Side-chain replacements in a minibinder against a bacterial DUF488 family protein

A tryptophan stands out in one surface loop of the target, a bacterial DUF488 family protein. It follows directly on an aspartate and a glutamate, placing a broad aromatic ring in a site rich in charged side chains. The binder is a helical miniprotein of 81 residues.

Target sequence: MTDIRIKRIYEDAAESDGYRALVDRLWPRGISKDRAQLDEWAKDLSPSDEMRKEFGHDEDAWPHFQKAYRQHLTAKACQERMRELLEAAGDGALTLLFAAKNEERNNAIVLKDALEDMKSP

Starting binder sequence: MDEIDREFAELMRLLEEARAEDRATGEATEDDRRDLEYQAMVASARLAYLRDPAERRRRGPRARLSVVGVFRRYLRRRRAR

The two are predicted to dock like this:
């Protein structure tokens, strides 16, 4: 069963991270491809530009962002992509990397929850 | 000289095929072309990282897909959009 984690991309990569996937739409400022040590850039699972701008504009928008992004992730293409991430990580760790400073209210948290639901029978 | 070198060669081949397809169809946007190059650079950086035998041992059998395998899946999704 996949161990799903989140981690800021600015933290050092570790072997315990397992499969490392960047889930932001934009490449993080100040991070080289070499330093990122990504297994993949899952840009297609990131929030749309509209969702990202709406959330970043208003902190009170978090509940709406969560709902909108969860709904976006229900699309068939997103669901298939999410299954591919779980398959790639296997029984190891899947670490969702993100750049946002707020580690408790960000896109990676929402995606983690959606992936956890997908793991459960 | 070995499996990593073969993966680099295959990655470059797949990238050039995708570039040629974009040129032939004319359907790729500037964002599509930029995304392709970024994904290829991520894959290339991953392969360069795996050239270090110590790093390869740490990450080898834990991944279910090869670097090229991940990139190949990306290309398939790209074509299906």
């Amino acid at each position: 069963m996949t161990d799903i984690r989140i981690k800021r991309i600015y933290e050092d990569a570790a072997e315990s991270d397992g499969y490392r996937a960047l889930v932001d739409r934009l490449w993080p400022r100040g991070i080289s491809k070499d330093r990122a040590q990504l297994d993949e850039w899952a840009k297609d699972l990131s929030p749309s530009d509209e969702m990202r701008k709406e959330f970043g504009h208003d902190e009170d928008a978090w509940p709406h962002f969560q709902k909108a992004y969860r709904q976006h992730l229900t699309a068939k293409a997103c669901q298939e992509r999410m299954r591919e991430l779980l398959e790639a990580a296997g029984d190891g760790a899947l670490t969702l990397l993100f750049a946002a400073k707020n580690e408790e209210r960000n896109n990676a948290i929402v995606l983690k929850d959606a992936l956890e639901d997908m793991k459960s029978p | 000289m070995d499996e990593i070198d073969r993966e680099f060669a295959e990655l470059m081949r797949l990238l050039e095929e995708a570039r040629a397809e974009d040129r032939a169809t004319g359907e790729a946007t500037e964002d599509d072309r930029r995304d392709l190059e970024y994904q290829a650079m991520v894959a290339s950086a991953r392969l360069a990282y795996l050239r270090d035998p110590a790093e390869r041992r740490r990450r080898g059998p834990r991944a279910r897909l090869s670097v090229v395998g991940v990139f190949r899946r990306y290309l398939r999704r790209r074509r299906a959009r």

All structures and outcomes here are computed predictions, untested by experiment. Each step is compared with the incumbent, the best design so far. Target residues are always labelled as such, and all others belong to the binder.

The first step is Y49R, in the binder's second helix, and in its presence predicted binding appears enhanced. The tyrosine hydrogen-bonds to target Q37, whereas the arginine lies against that residue and bonds to the backbone of target L38. The pose shifts, bringing Y38 against target W27 and parting R73 from target E87. A long, positive hydrogen-bond donor plausibly suits this acidic neighbourhood. The variant becomes the incumbent.

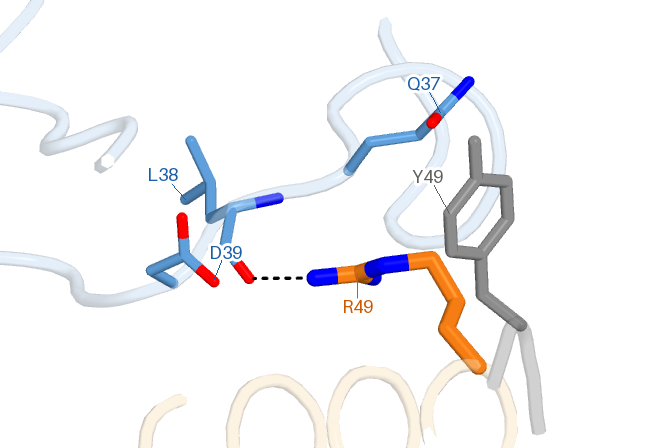
Y49R beside target Q37, L38 and D39, with the old side chain gray, the new one orange and target residues blue. Throughout, dashed lines are the polar contacts of just the one model drawn; some don't hold up in repeat predictions, and the text doesn't count them.

Binding-wise, the R49S variant is predicted to be impaired. Serine keeps no steady contact where arginine reaches target Q37 and L38, and Y38 leaves target W27. The return of the salt bridge between R73 and target E87 does not compensate, suggesting that reach matters at position 49.

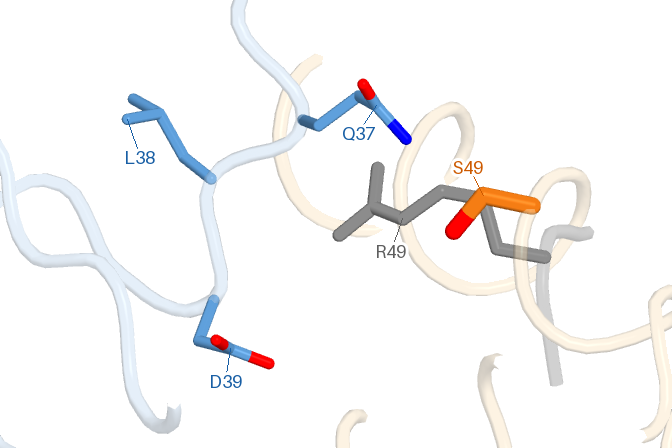
R49S with target Q37, L38 and D39.

The D35Y variant is expected to bind the target far worse. This second-helix aspartate forms a salt bridge with target K43. Tyrosine touches target K43 and W41 and hydrogen-bonds to the latter's backbone, while A45 loses target K33. The new contacts apparently cannot stand in for the charge pair.

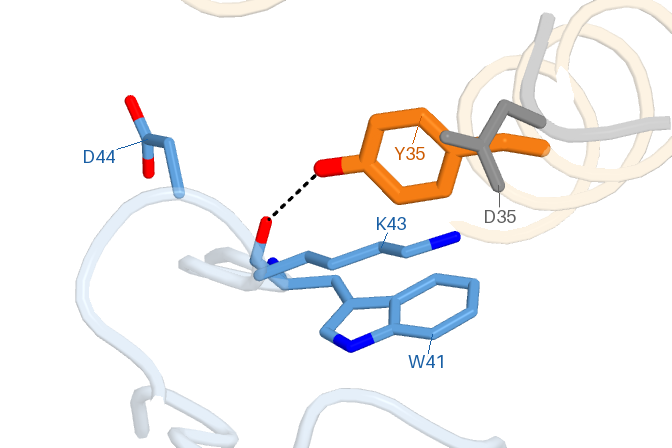
D35Y with target W41, K43 and D44.

In the presence of R46Y, modelled binding appears greatly diminished. From the second helix, arginine lies along target D39 and forms a salt bridge that neutral tyrosine cannot supply. The variant cannot be placed reliably on the target, so its contacts are unknown.

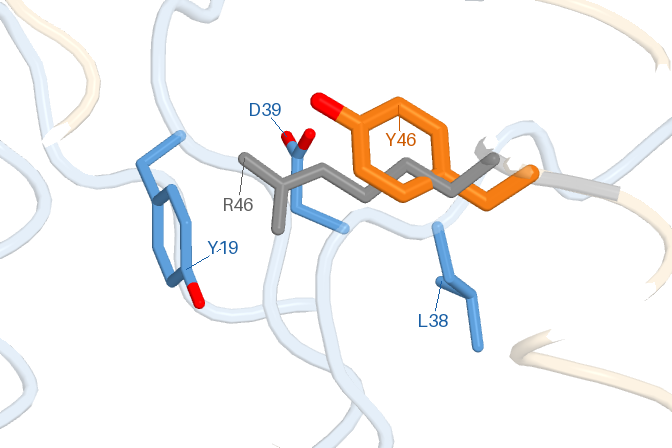
R46Y with target Y19, L38 and D39.

Binding-wise, the R49K+R58A variant is predicted to be severely impaired. Lysine still meets target Q37 but misses the backbone of target L38. In the third helix, alanine gives up the hydrogen bond from R58 to the backbone of target G18 and only grazes target E15. R73 also loses its salt bridge with target E84. Either replacement, or both, could be responsible.

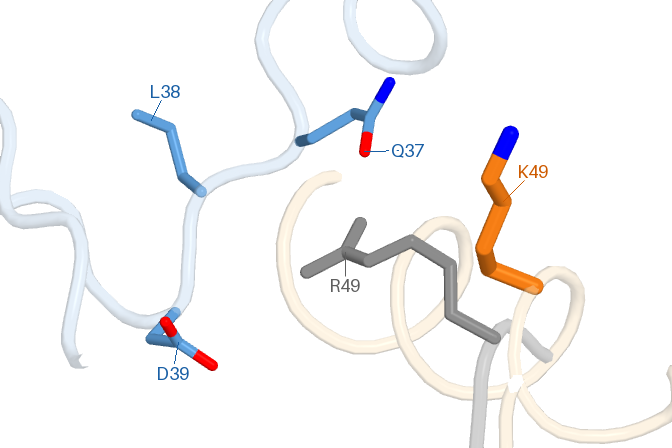
R49K with target Q37, L38 and D39.

The R59L variant is computed to bind about as well as the incumbent. This loop arginine has no lasting partner, and leucine settles against target D39. A hydrocarbon beside a carboxylate probably offers little, and the replacement is not kept.

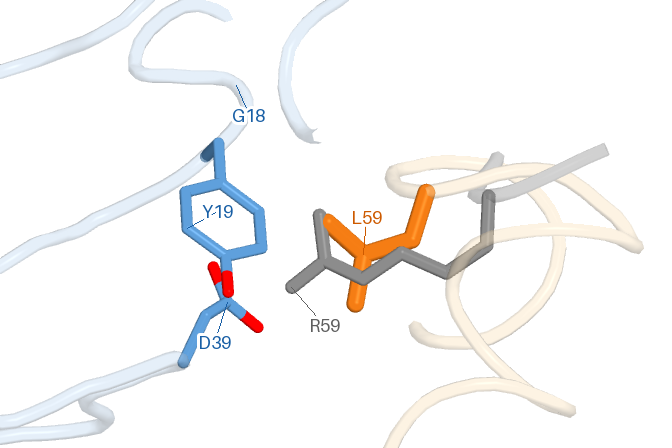
R59L with target G18, Y19 and D39.

With R77I, in the fourth helix, predicted binding appears unaffected. Arginine forms salt bridges with target D44 and E84 but also sits against the positive target R81. Isoleucine merely brushes target D44, and R73 now lies against target R81. Attraction and repulsion may roughly cancel here. The incumbent keeps R77.

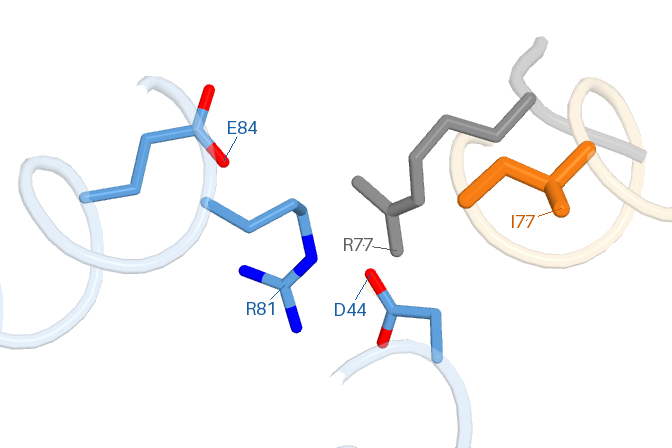
R77I with target D44, R81 and E84.

Binding-wise, the R49E variant is modelled as heavily impaired. Glutamate retains contact with target Q37 but cannot donate a hydrogen bond to the backbone of target L38, and it brings negative charge near target D34. Y38 also leaves target W27, and R46 fits less closely against target D39. Repulsion would explain why this costs more than serine.

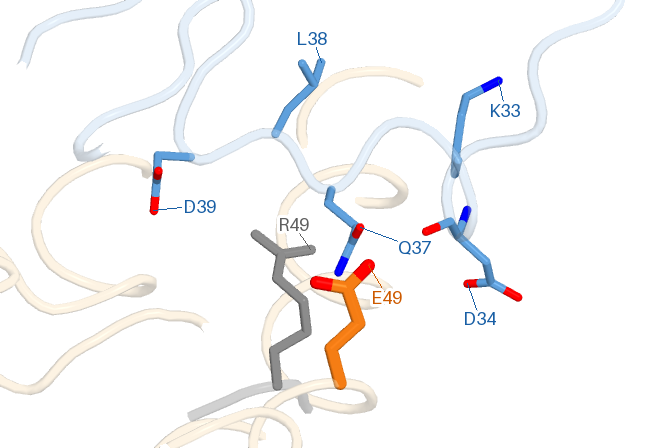
R49E with target K33, D34, Q37, L38 and D39.

The Y38A variant is predicted to bind the target better. In the second helix, tyrosine touches target W27 and W41, while alanine keeps only the latter, and A45 eases away from target K33. Lost contacts do not explain a gain, though the ring may be awkward to accommodate. The new incumbent carries Y49R+Y38A.

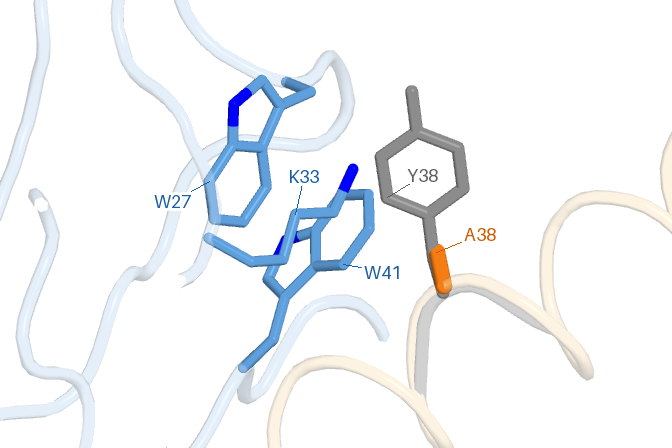
Y38A with target W27, K33 and W41.

In the presence of V70F, computed binding appears diminished. The fourth-helix valine rests on target E40, whereas phenylalanine only skims target Y19, E40 and A88. Although R46 gains a hydrogen bond to the backbone of target D39, the compact side chain seems the better fit.

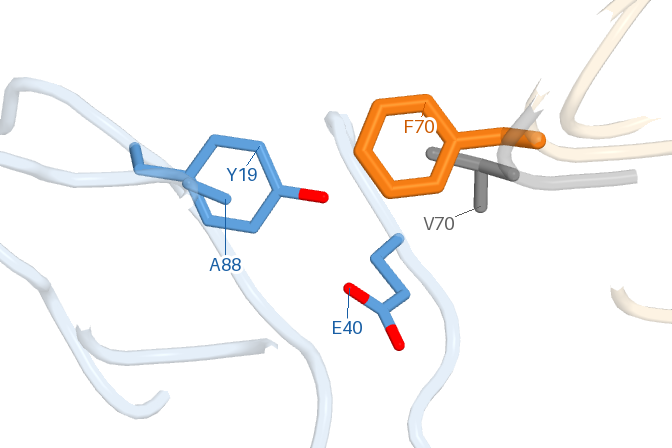
V70F with target Y19, E40 and A88.

Binding-wise, the V42M variant is expected to be sharply impaired. Valine, in the second helix, nestles among target W27, K33 and L38. Methionine exchanges target K33 for target W41. Both side chains are hydrophobic, so shape is the likely issue: a long, flexible chain substitutes poorly for a short, branched one.

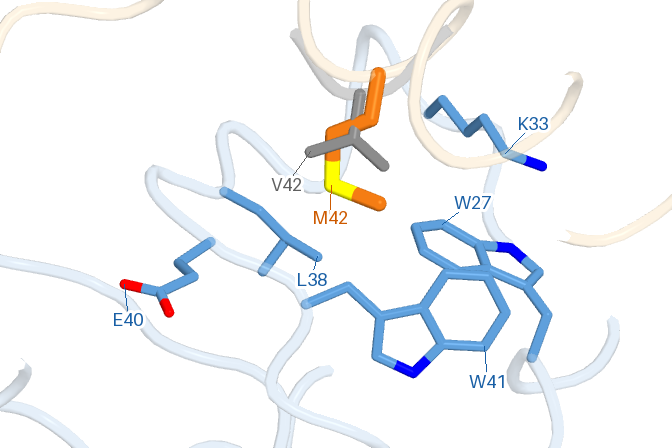
V42M with target W27, K33, L38, E40 and W41.

The A45P variant is predicted to bind far worse. Alanine scarcely reaches target K33 and D34, and proline meets both more fully. However, proline lacks the backbone amide hydrogen that a helix relies on, so strain in the second helix probably outweighs the added contact.

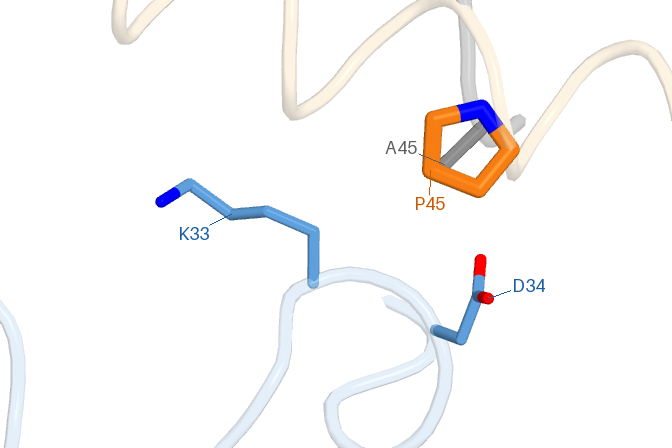
A45P with target K33 and D34.

In the presence of D31E+R59Y, modelled binding appears enhanced. Neither original residue has a steady target contact. In the second helix, glutamate, one methylene longer than aspartate, reaches a salt bridge with target R25. In the loop, tyrosine lies across target G18, Y19 and D39 and hydrogen-bonds to the last. V42 also gains contact with target E40, and P61 with target D91, although R58 nears the like-charged target R20. The credit cannot be divided, and both replacements join the incumbent.

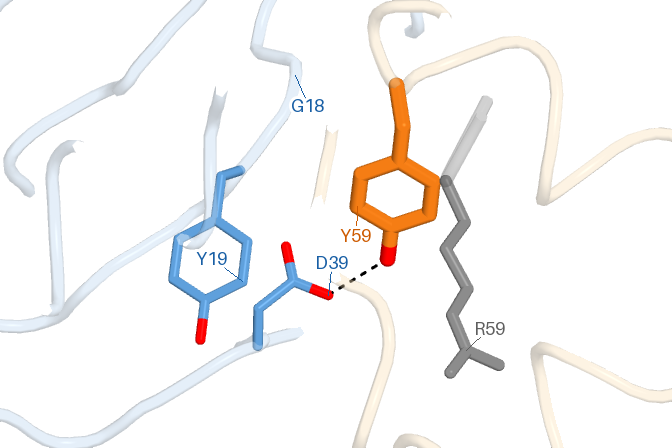
R59Y with target G18, Y19 and D39, the old binder laid onto the new pose.

Binding-wise, the A63Q variant is computed to be impaired. This loop alanine sits lightly against the target stretch from E87 to D91. Glutamine reaches target Y19, while Y59 loses target G18 and Y19, and P61 loses target D91. The larger residue seems to make its contact at its neighbours' expense.

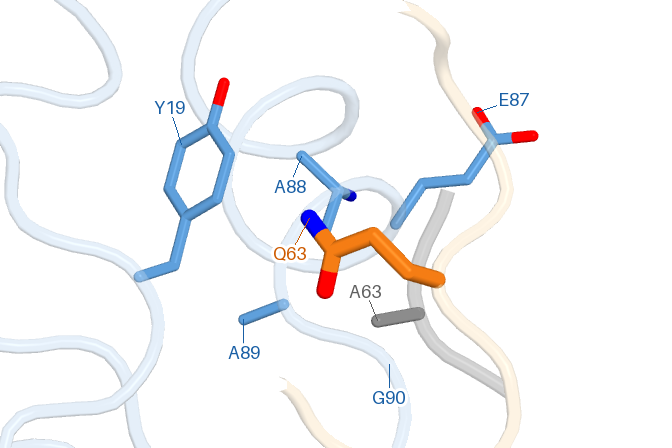
A63Q with target Y19, E87, A88, A89 and G90.

The R77M variant is expected to bind about as well as the incumbent. Methionine touches target D44, shedding both the arginine's salt bridges and its closeness to target R81. R73 pairs with target E40 but itself approaches target R81. These exchanges appear to balance, and the incumbent stands.

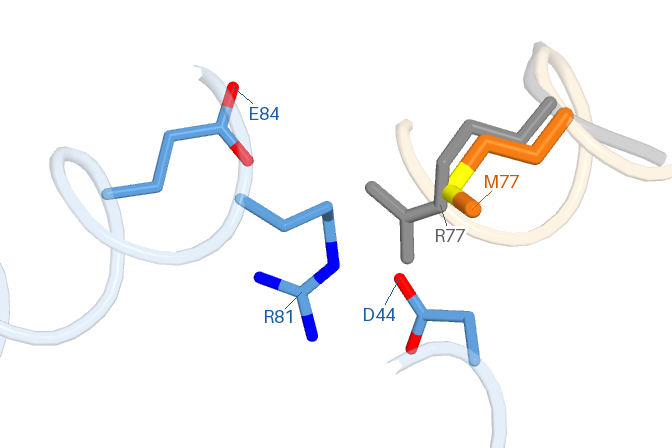
R77M with target D44, R81 and E84.

With G60P, predicted binding appears diminished. The loop glycine makes only glancing contact with target D91 and G92, and proline has no steady partner. Y59 comes away from target G18 and Y19, and V42 from target E40, though A45 regains target K33. Glycine's backbone freedom may help seat the adjacent tyrosine.

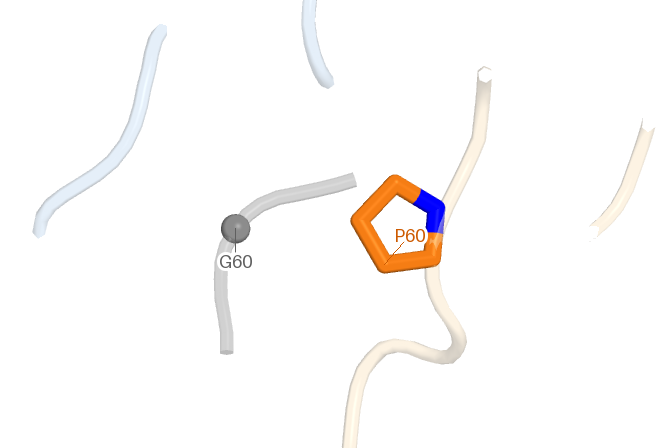
G60P, with the old binder laid onto the new pose and no target residue near enough to draw.

Binding-wise, the R46Y+Y59I variant is modelled as severely impaired. Y46 touches target D39 without the salt bridge. I59 abandons target G18, Y19 and D39 and only grazes target E15. P61 loses target D91, and R64 its backbone hydrogen bond with target A88. R46Y alone is very costly in an earlier incumbent, so it may suffice here, leaving the share of Y59I unknown.

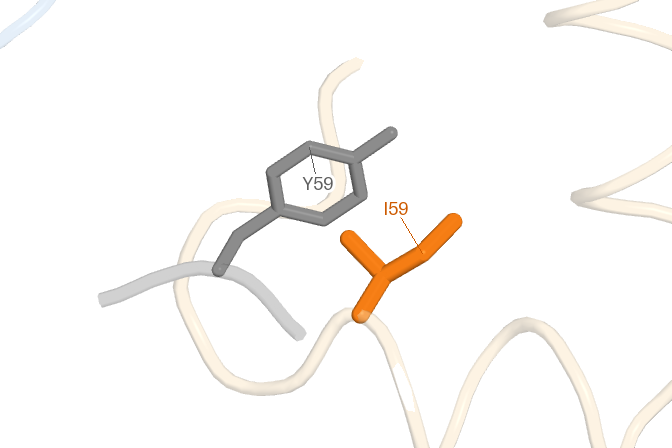
Y59I, with the old binder laid onto the new pose and no target residue near enough to draw.

The R77K variant is predicted to bind about as well as the incumbent. Lysine stays against target R81 but loses the salt bridges with target D44 and E84, and V42 loses target K33. Since the repulsion remains without evident cost, the simpler inference is that this position contributes little either way. The replacement is not kept.

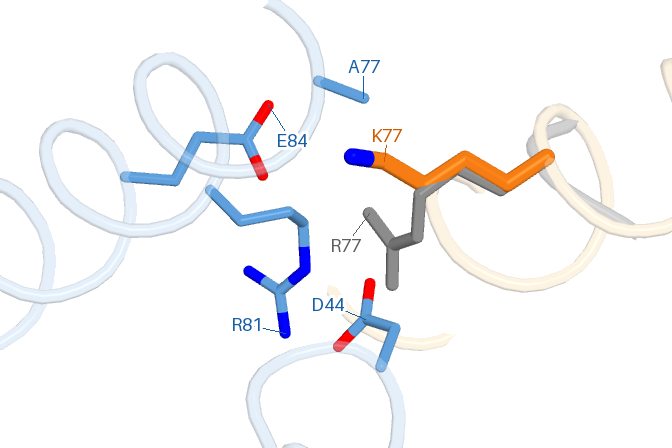
R77K with target D44, A77, R81 and E84.

The best design overall carries D31E+Y38A+Y49R+R59Y. It is predicted to bind far better than the start, and its interface is modelled with confidence.

Final binder sequence: MDEIDREFAELMRLLEEARAEDRATGEATEEDRRDLEAQAMVASARLARLRDPAERRRYGPRARLSVVGVFRRYLRRRRAR

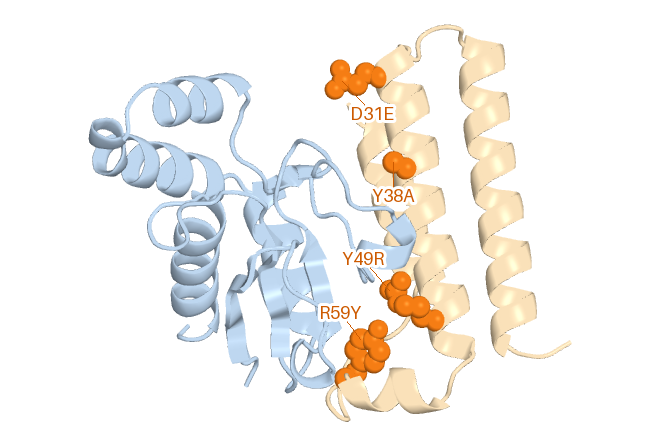
The final complex, with the target pale blue, the binder pale orange and side chains that differ from the start as orange spheres.

Against this target, the predictions favor an intact second helix with charges matched along its length. At one end, acidic E31 and D35 meet target R25 and K43. At the other, R46 pairs with target D39, and R49 reaches the backbone of target L38. Between them, compact A38 and V42 fit beside the target's tryptophans, and Q39, never varied, bonds to the backbone of target W41. Beyond this helix, the favored design has R58 and Y59 near target G18 and D39, small residues at 60 and 63, and valine at 70, although the gain from Y59 is seen only together with E31. Position 77 tolerates both basic and hydrophobic side chains. The predictions disfavor tyrosine in place of the charges at 35 and 46, a short or acidic residue at 49, extra bulk at 38, 42, 63 or 70, and proline at 45 or 60.